# Designing a minibinder against MraZ

The target was MraZ, a transcriptional regulator from Parvibacter caecicola. The site spanned several strands, their neighbouring loops and part of a helix, where two tyrosines and a proline lay among many charged side chains, mostly lysines and arginines.

Target sequence: MEETQATEPQEERAKEPVNLYGEYPYKVDGKGRVGLPAAFRRVLSKDLLIVPDLKQDCVLVFEKADYDKWCESMFVQRFGGYESNNKMHIDLHRQMRARARAAEVDASGRIMIPGDMRGKCDIDKDVVLVGNGDRFEIWDAKRYQQVAEEADLSIFLV

Starting binder, 63 residues: GLSFREQMELILEKALASDSENELVGYLDAANYVAVNGPYDYEVWSETFDKILEKIEEVEAAQ

The two are predicted to dock like this:
């Protein structure tokens, strides 16, 4: 019988989490869009979620499954897990999902950053896109310079 | 090899000759690639990026 190397049923499986890193300077255009670096576009779905960071220091961009995992990890770290009959957990879970918005990568490789999120995160024209594992982050460039200068990697030397 | 400024000037020259939004976004990618992988000069990069973004706006407005 002839070989059947052309058929594989992997399209229905959960996609492996991406691992993003690197810093990419960019500018927000007149319509509030930024382009994704080619390195990100090669591995990311075009259907993403965009959400302000909890501290509103930057905007986060995730694939949906990675955002779901990140939200669940927050419950595990803070409470030991999600309790589906706990009103506080239900309310928090709802709000974490409600604050995320769809961010579709358009045909030219750009996504819209909502104006209210740019306001909350103090994002002006100059930004830096920063890969951070299962997400990338969009920072105002001036703020990112300050945050990056303050990060103390020497804590790992002990 | 070309200096950072010379690379930005070449990218900009090609971008200004294009009327394709997809090509113009590709030139933004090229400018960013050079910025990430070479001796980065913010002022030169920023000027190049602004001009390409302006060209994109012109192309979009003409449609």
């Amino acid at each position: 019988m002839e070989e059947t190397q052309a058929t594989e049923p992997q399209e229905e499986r959960a996609k492996e989490p991406v691992n993003l890193y690197g810093e990419y300077p960019y500018k927000v255009d007149g319509k509030g869009r930024v382009g994704l670096p080619a390195a990100f576009r090669r591995v990311l779905s075009k259907d993403l979620l965009i959400v302000p960071d909890l501290k509103q220091d930057c905007v986060l961009v995730f694939e949906k499954a990675d955002y779901d995992k990140w939200c669940e990890s927050m419950f595990v770290q803070r409470f030991g897990g999600y309790e589906s009959n706990n009103k506080m957990h239900i309310d928090l879970h709802r709000q974490m999902r409600a604050r995320a918005r769809a961010a579709e990568v358009d045909a030219s490789g750009r996504i819209m950053i909502p104006g209210d999120m740019r306001g909350k995160c103090d994002i002006d024209k100059d930004v830096v896109l920063v890969g951070n594992g299962d997400r990338f982050e969009i920072w105002d460039a001036k703020r990112y310079q300050q945050v990056a200068e303050e990060a103390d990697l020497s804590i790992f030397l002990v | 090899g070309l200096s950072f400024r010379e690379q930005m000037e070449l990218i900009l020259e090609k971008a200004l000759a294009s009327d394709s939004e997809n090509e113009l976004v590709g030139y933004l990618d090229a400018a960013n690639y050079v910025a990430v992988n070479g001796p980065y000069d913010y002022e030169v990069w920023s000027e190049t990026f602004d001009k390409i973004l302006e060209k994109i706006e012109e192309v979009e407005a003409a449609q």

The binder met this surface mainly with its second and third helices. Helix 2 ran from the target's Arg110 toward Tyr24, while helix 3 lay across the target's Pro25, Tyr26 and Lys27 and reached Lys31 and Arg33.

All structures and outcomes were computed rather than measured, with each change judged from a model's assessment of the predicted interface. Every trial made replacements in the best binder so far, called the reference, and was compared with it.

1. V36H+Y42N weakened predicted binding. On helix 2, histidine still rested against the target's Tyr24, as valine had. On helix 3, the shorter Asn42 lost the tyrosine's hydrogen bond to the target's Asp126, a plausible cause, although the two replacements were not separated.

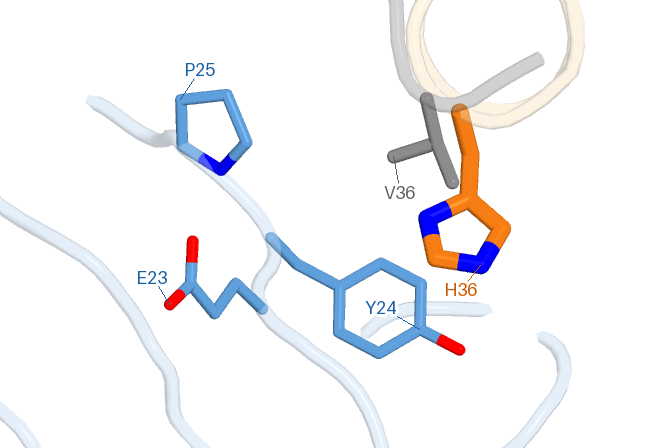
V36H beside the target's Glu23, Tyr24 and Pro25, with the old side chain in gray, the new one in orange and target residues in blue. Only one of the repeated predictions is pictured each time, with dashes for its possible hydrogen bonds; a bond that most other predictions lack is treated as absent in the text.

2. With S46F, predicted binding was much weaker. Ser46 on helix 3 had hydrogen-bonded to the target's Lys27, and the variant could not be placed reliably on the target. Phenylalanine cannot make that bond and may have been too bulky for the space.

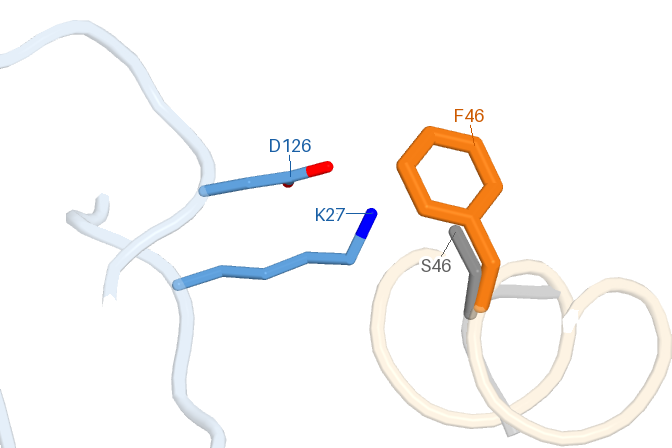
S46F overlaid on the reference pose, near the target's Lys27 and Asp126.

3. N32S+F49E gave weaker predicted binding. The binder's Asn32 had lain against the target's Tyr24 and Tyr26, and its Phe49 against Tyr26 and Lys27. The variant's position was uncertain, but shortening one side chain and trading an aromatic ring for a charge probably removed useful packing.

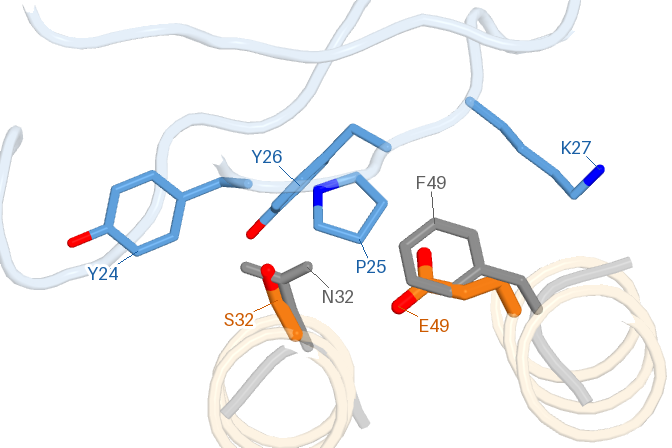
N32S+F49E with the target's Tyr24, Pro25, Tyr26 and Lys27.

4. N22D strengthened predicted binding and became the reference. Asn22 on helix 2 had only grazed the target's Ala107 and Ser108, whereas aspartate hydrogen-bonded to Ser108. The binder's Glu21 also gained packing against the target's Arg110, suggesting that this end of the helix was better seated.

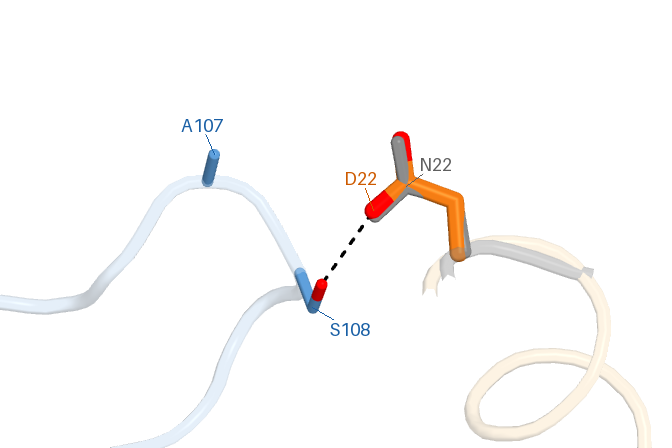
N22D beside the target's Ala107 and Ser108.

5. After D22N+Y42H, predicted binding was weaker. The hydrogen bonds to the target's Ser108 and Asp126 both faded to marginal contacts, and the binder's Glu21 and Val25 stopped packing against the target's Arg110. A hydrogen bond gained between binder Asp29 and target Tyr26 apparently did not compensate.

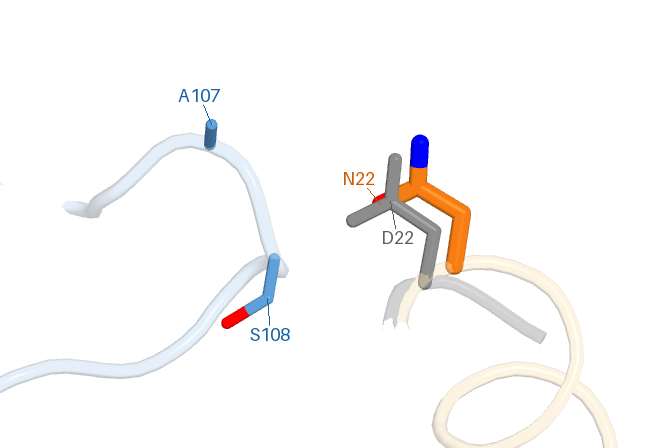
D22N beside the target's Ala107 and Ser108.

6. E21P+D22S+Y40L made predicted binding weaker. None of the new residues held a steady contact, so the binder lost Glu21's salt bridge to target Arg110, Asp22's bond to target Ser108 and the packing of loop residue Tyr40 against target Pro25. Its links to the target's Asp126 and Lys31 went too, though Glu57 on helix 3 gained a bond to the backbone of target Gly30. Any of these losses could have contributed.

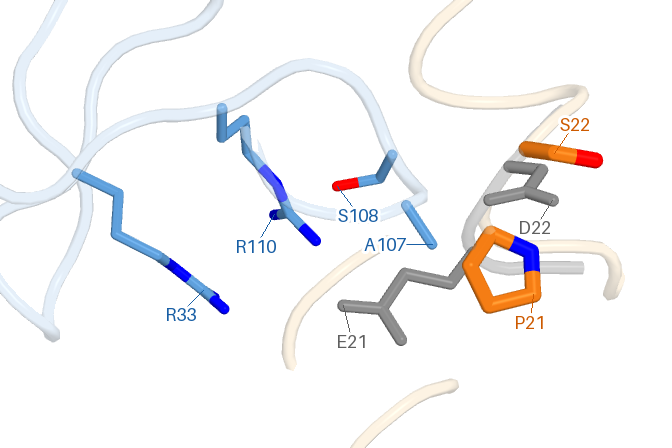
E21P+D22S with the target's Arg33, Ala107, Ser108 and Arg110.

7. For E21L+Y42Q+E60Q, predicted binding was far weaker, and no dependable complex emerged. The binder's Glu21 had paired with the target's Arg110, and Glu60 on helix 3 with the target's Lys31, Arg33 and Arg110. Removing both charges likely left that basic patch poorly matched, while Y42Q put the bond to target Asp126 at risk.

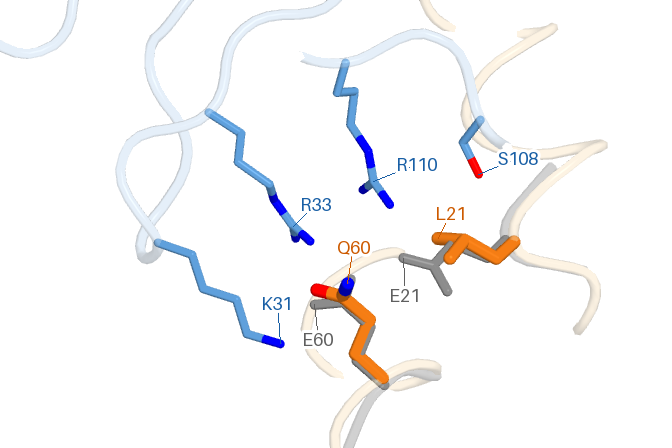
E21L+E60Q overlaid on the reference pose, with the target's Lys31, Arg33, Ser108 and Arg110.

8. Y42D+E57D weakened predicted binding sharply and left the binder's placement unresolved. Its Glu57 had only brushed the target's Gly30, while its Tyr42 had bonded to the target's Asp126. An aspartate facing another aspartate may have been repelled, though this trial did not isolate that effect.

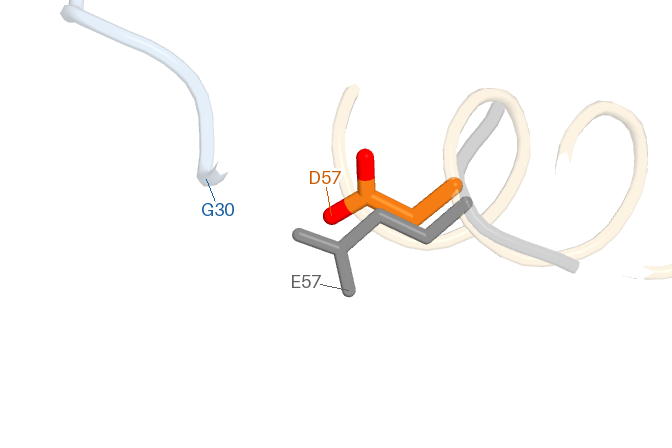
E57D overlaid on the reference pose, near the target's Gly30.

9. V25T+Y40E+E60T led to much weaker predicted binding, without a trustworthy pose. The binder's Val25 had packed against target Ser108 and Arg110, its Tyr40 against target Pro25, and its Glu60 had paired with the basic patch. With packing and charge altered together, no single replacement could be blamed.

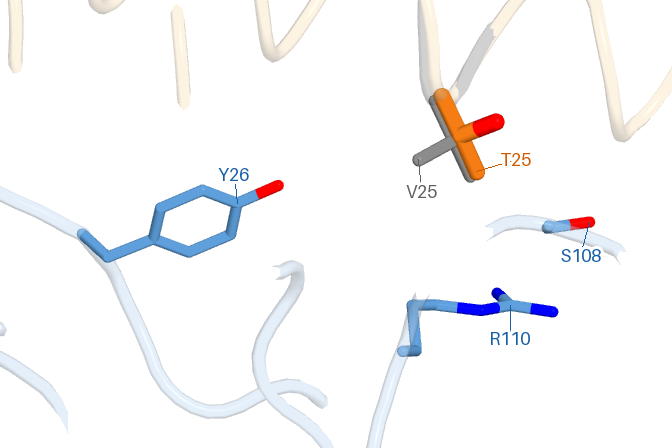
V25T overlaid on the reference pose, with the target's Tyr26, Ser108 and Arg110.

10. With M8L+N32T, predicted binding was much stronger, and both replacements were carried forward. Thr32 kept the asparagine's hydrogen bond to the backbone of target Pro25 and its contact with target Tyr26, and added packing against Tyr24 and Pro25. The binder's Asp29 also regained its bond to target Tyr26. Threonine offers both a hydroxyl and a methyl group, which may suit an exposed backbone flanked by rings. Position 8 on helix 1 had no steady target contact before or after, but leucine could have helped indirectly.

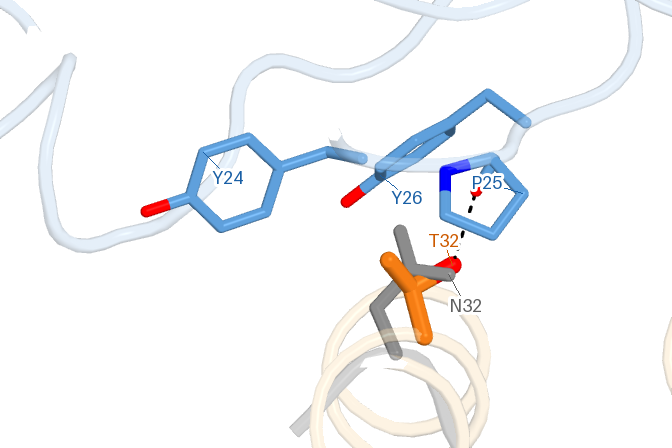
N32T against the target's Tyr24, Pro25 and Tyr26.

11. D29K+F49I+D50Y left predicted binding far weaker, with no reliable arrangement of the two proteins. The binder's Asp29 had bonded to the target's Tyr26 and Ala38 backbone, and its Asp50 had formed salt bridges with target Lys27 and Lys125. Removing two acids and adding a lysine probably suited this basic surface badly, and F49I also took away the ring beside target Tyr26 and Lys27.

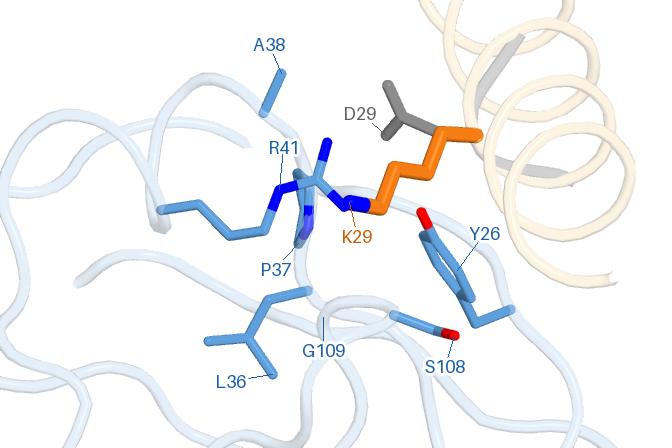
D29K overlaid on the reference pose, with target residues including Tyr26, Pro37, Ala38 and Arg41.

12. V25T+W45F greatly weakened predicted binding. Trp45 on helix 3 had covered the target's Pro25, Tyr26 and Lys27, but the smaller phenylalanine reached only Pro25. The binder's Thr25 exchanged valine's packing for a bond to the backbone of target Ser108, and its Asp22 lost the bond to that serine. New polar contacts elsewhere did not seem to make up for the lost packing.

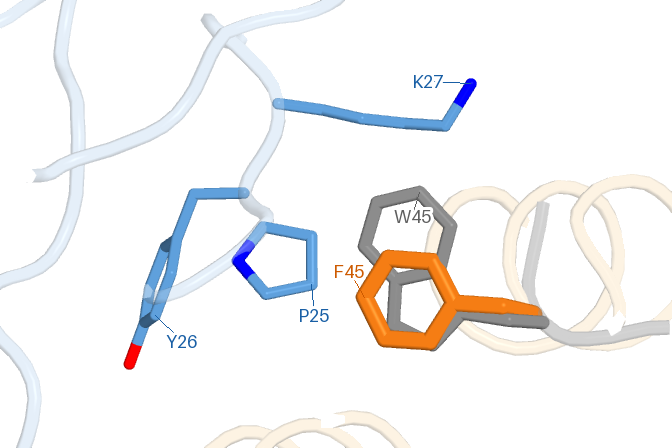
W45F with the target's Pro25, Tyr26 and Lys27.

13. Predicted binding with V25L+W45F was also much weaker. The binder's Leu25 preserved the packing against target Ser108 and Arg110, yet Phe45 again touched only target Pro25, and hydrogen bonds to Ser108 and Tyr26 disappeared. The shared loss of tryptophan was the simplest explanation for both trials, although W45F was never tested alone.

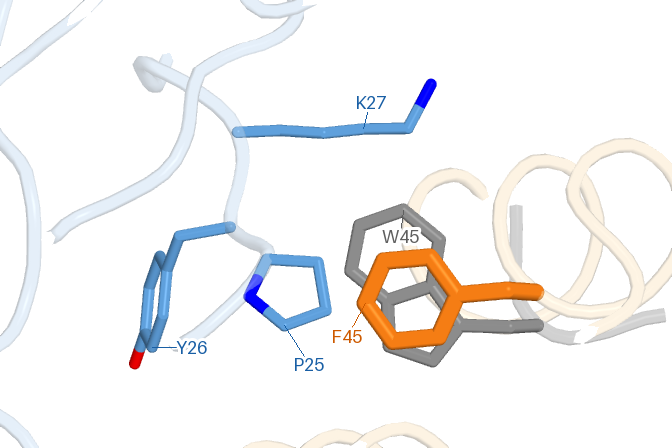
W45F beside the target's Pro25, Tyr26 and Lys27.

14. S20D left predicted binding essentially unchanged and was not kept. Neither serine nor aspartate at this binder loop position made a lasting target contact, so the added charge presumably had no partner.

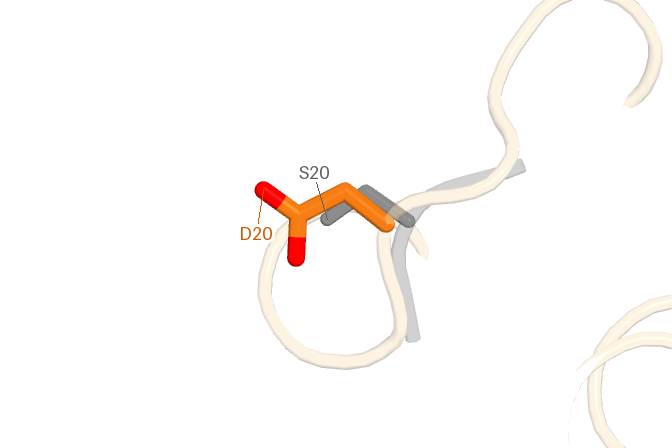
S20D, with no target residue close enough to be drawn.

15. Y40R resulted in weaker predicted binding. The binder's loop tyrosine had rested on target Pro25, whereas arginine only skimmed target Glu23. The binder's Val36 and Tyr42 picked up contact with Pro25, but Tyr42 lost its bond to target Asp126. A ring at position 40 may therefore have helped position its neighbours as well as covering the proline.

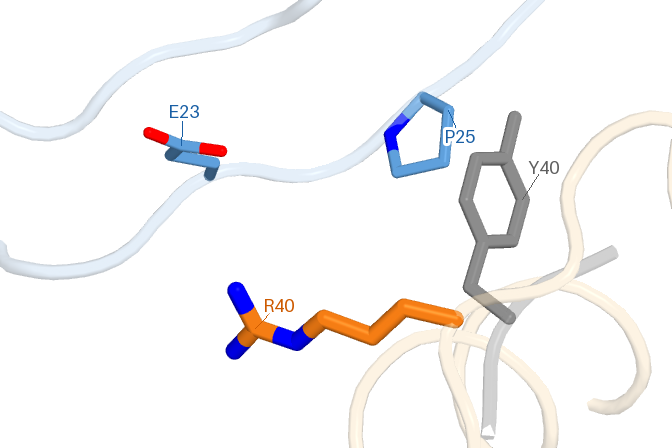
Y40R near the target's Glu23 and Pro25.

16. V36A+W45E made predicted binding much weaker and gave no credible pose. Alanine shortened the side chain that had met the target's Tyr24, and glutamate replaced the broad ring over the target's Pro25, Tyr26 and Lys27. Together they probably removed much of the interface's nonpolar centre.

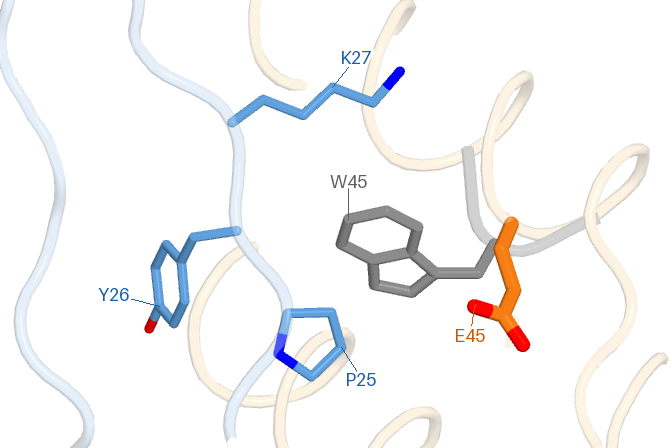
W45E overlaid on the reference pose, with the target's Pro25, Tyr26 and Lys27.

17. With E60L, predicted binding became far weaker. Salt bridges to the target's Lys31, Arg33 and Arg110 gave way to glancing contacts with the first two. The binder also lost Glu21's packing against Arg110 and Asp22's bond to target Ser108. As a single replacement, this was the clearest sign that the basic patch favored an acidic partner.

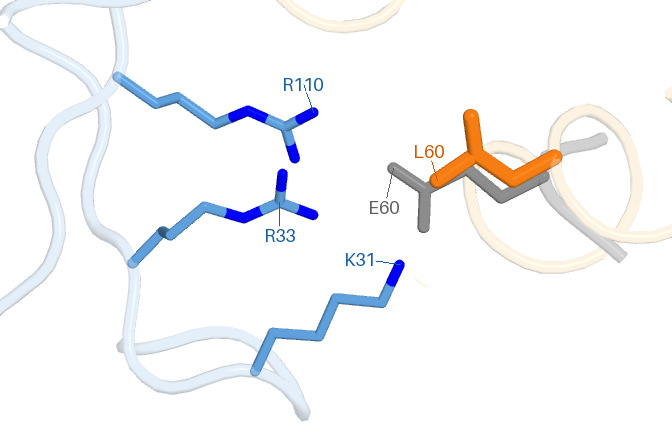
E60L with the target's Lys31, Arg33 and Arg110.

18. D22N+P39D+F49Y produced stronger predicted binding and became the reference. The binder's Tyr49 kept the ring against target Tyr26 and Lys27 and added a hydrogen bond to the Lys27 backbone. Its Asn22 now bonded to target Ser108, so that bond did not require a charge, while loop residue Asp39 made no steady contact. Binder Asp29 traded its bond to target Ala38 for a salt bridge with Arg41, and binder Leu53 lost its packing against Lys27. The tyrosine's extra bond was a plausible source of the gain, but it was not isolated.

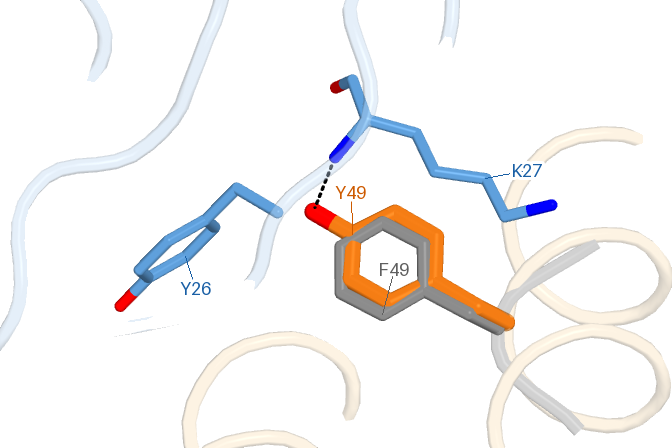
F49Y against the target's Tyr26 and Lys27.

The design from trial 18 was the best overall, with much stronger predicted binding than the start. It carried M8L+N32T+P39D+F49Y, position 22 having returned to asparagine.

Final binder: GLSFREQLELILEKALASDSENELVGYLDAATYVAVNGDYDYEVWSETYDKILEKIEEVEAAQ

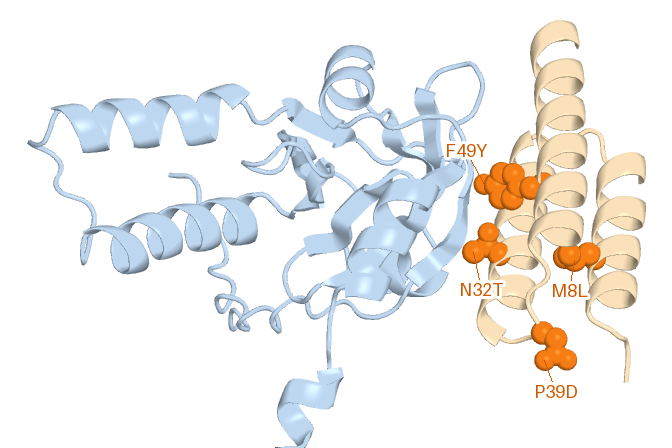
The final complex, with the target in pale blue, the binder in pale orange and side chains that differ from the start as orange spheres.

Against this target, the predictions favored close packing along the strand from Tyr24 to Lys27, combined with hydrogen bonds to its backbone. On the binder, that meant a large aromatic Trp45, a ring at position 49 and a compact Thr32, with Tyr49 and Thr32 supplying the backbone bonds. The binder's Val36 and Tyr40 extended the packing, and its small, polar Ser46 suited the space beside target Lys27.

Around that centre, the predictions favored acids facing the target's basic residues: binder Glu60 toward Lys31, Arg33 and Arg110 and, on less direct evidence, Glu21 toward Arg110, Asp29 toward Arg41 and Asp50 toward Lys27 and Lys125. The binder's Val25 and an asparagine or aspartate at position 22 met target Ser108, while its Tyr42 reached target Asp126. Single replacements argued against bulk at position 46, arginine at 40 and a nonpolar residue at 60. Combined replacements also suggested avoiding smaller side chains at 42 and 45, loss of the ring at 49 and positive charge at 29.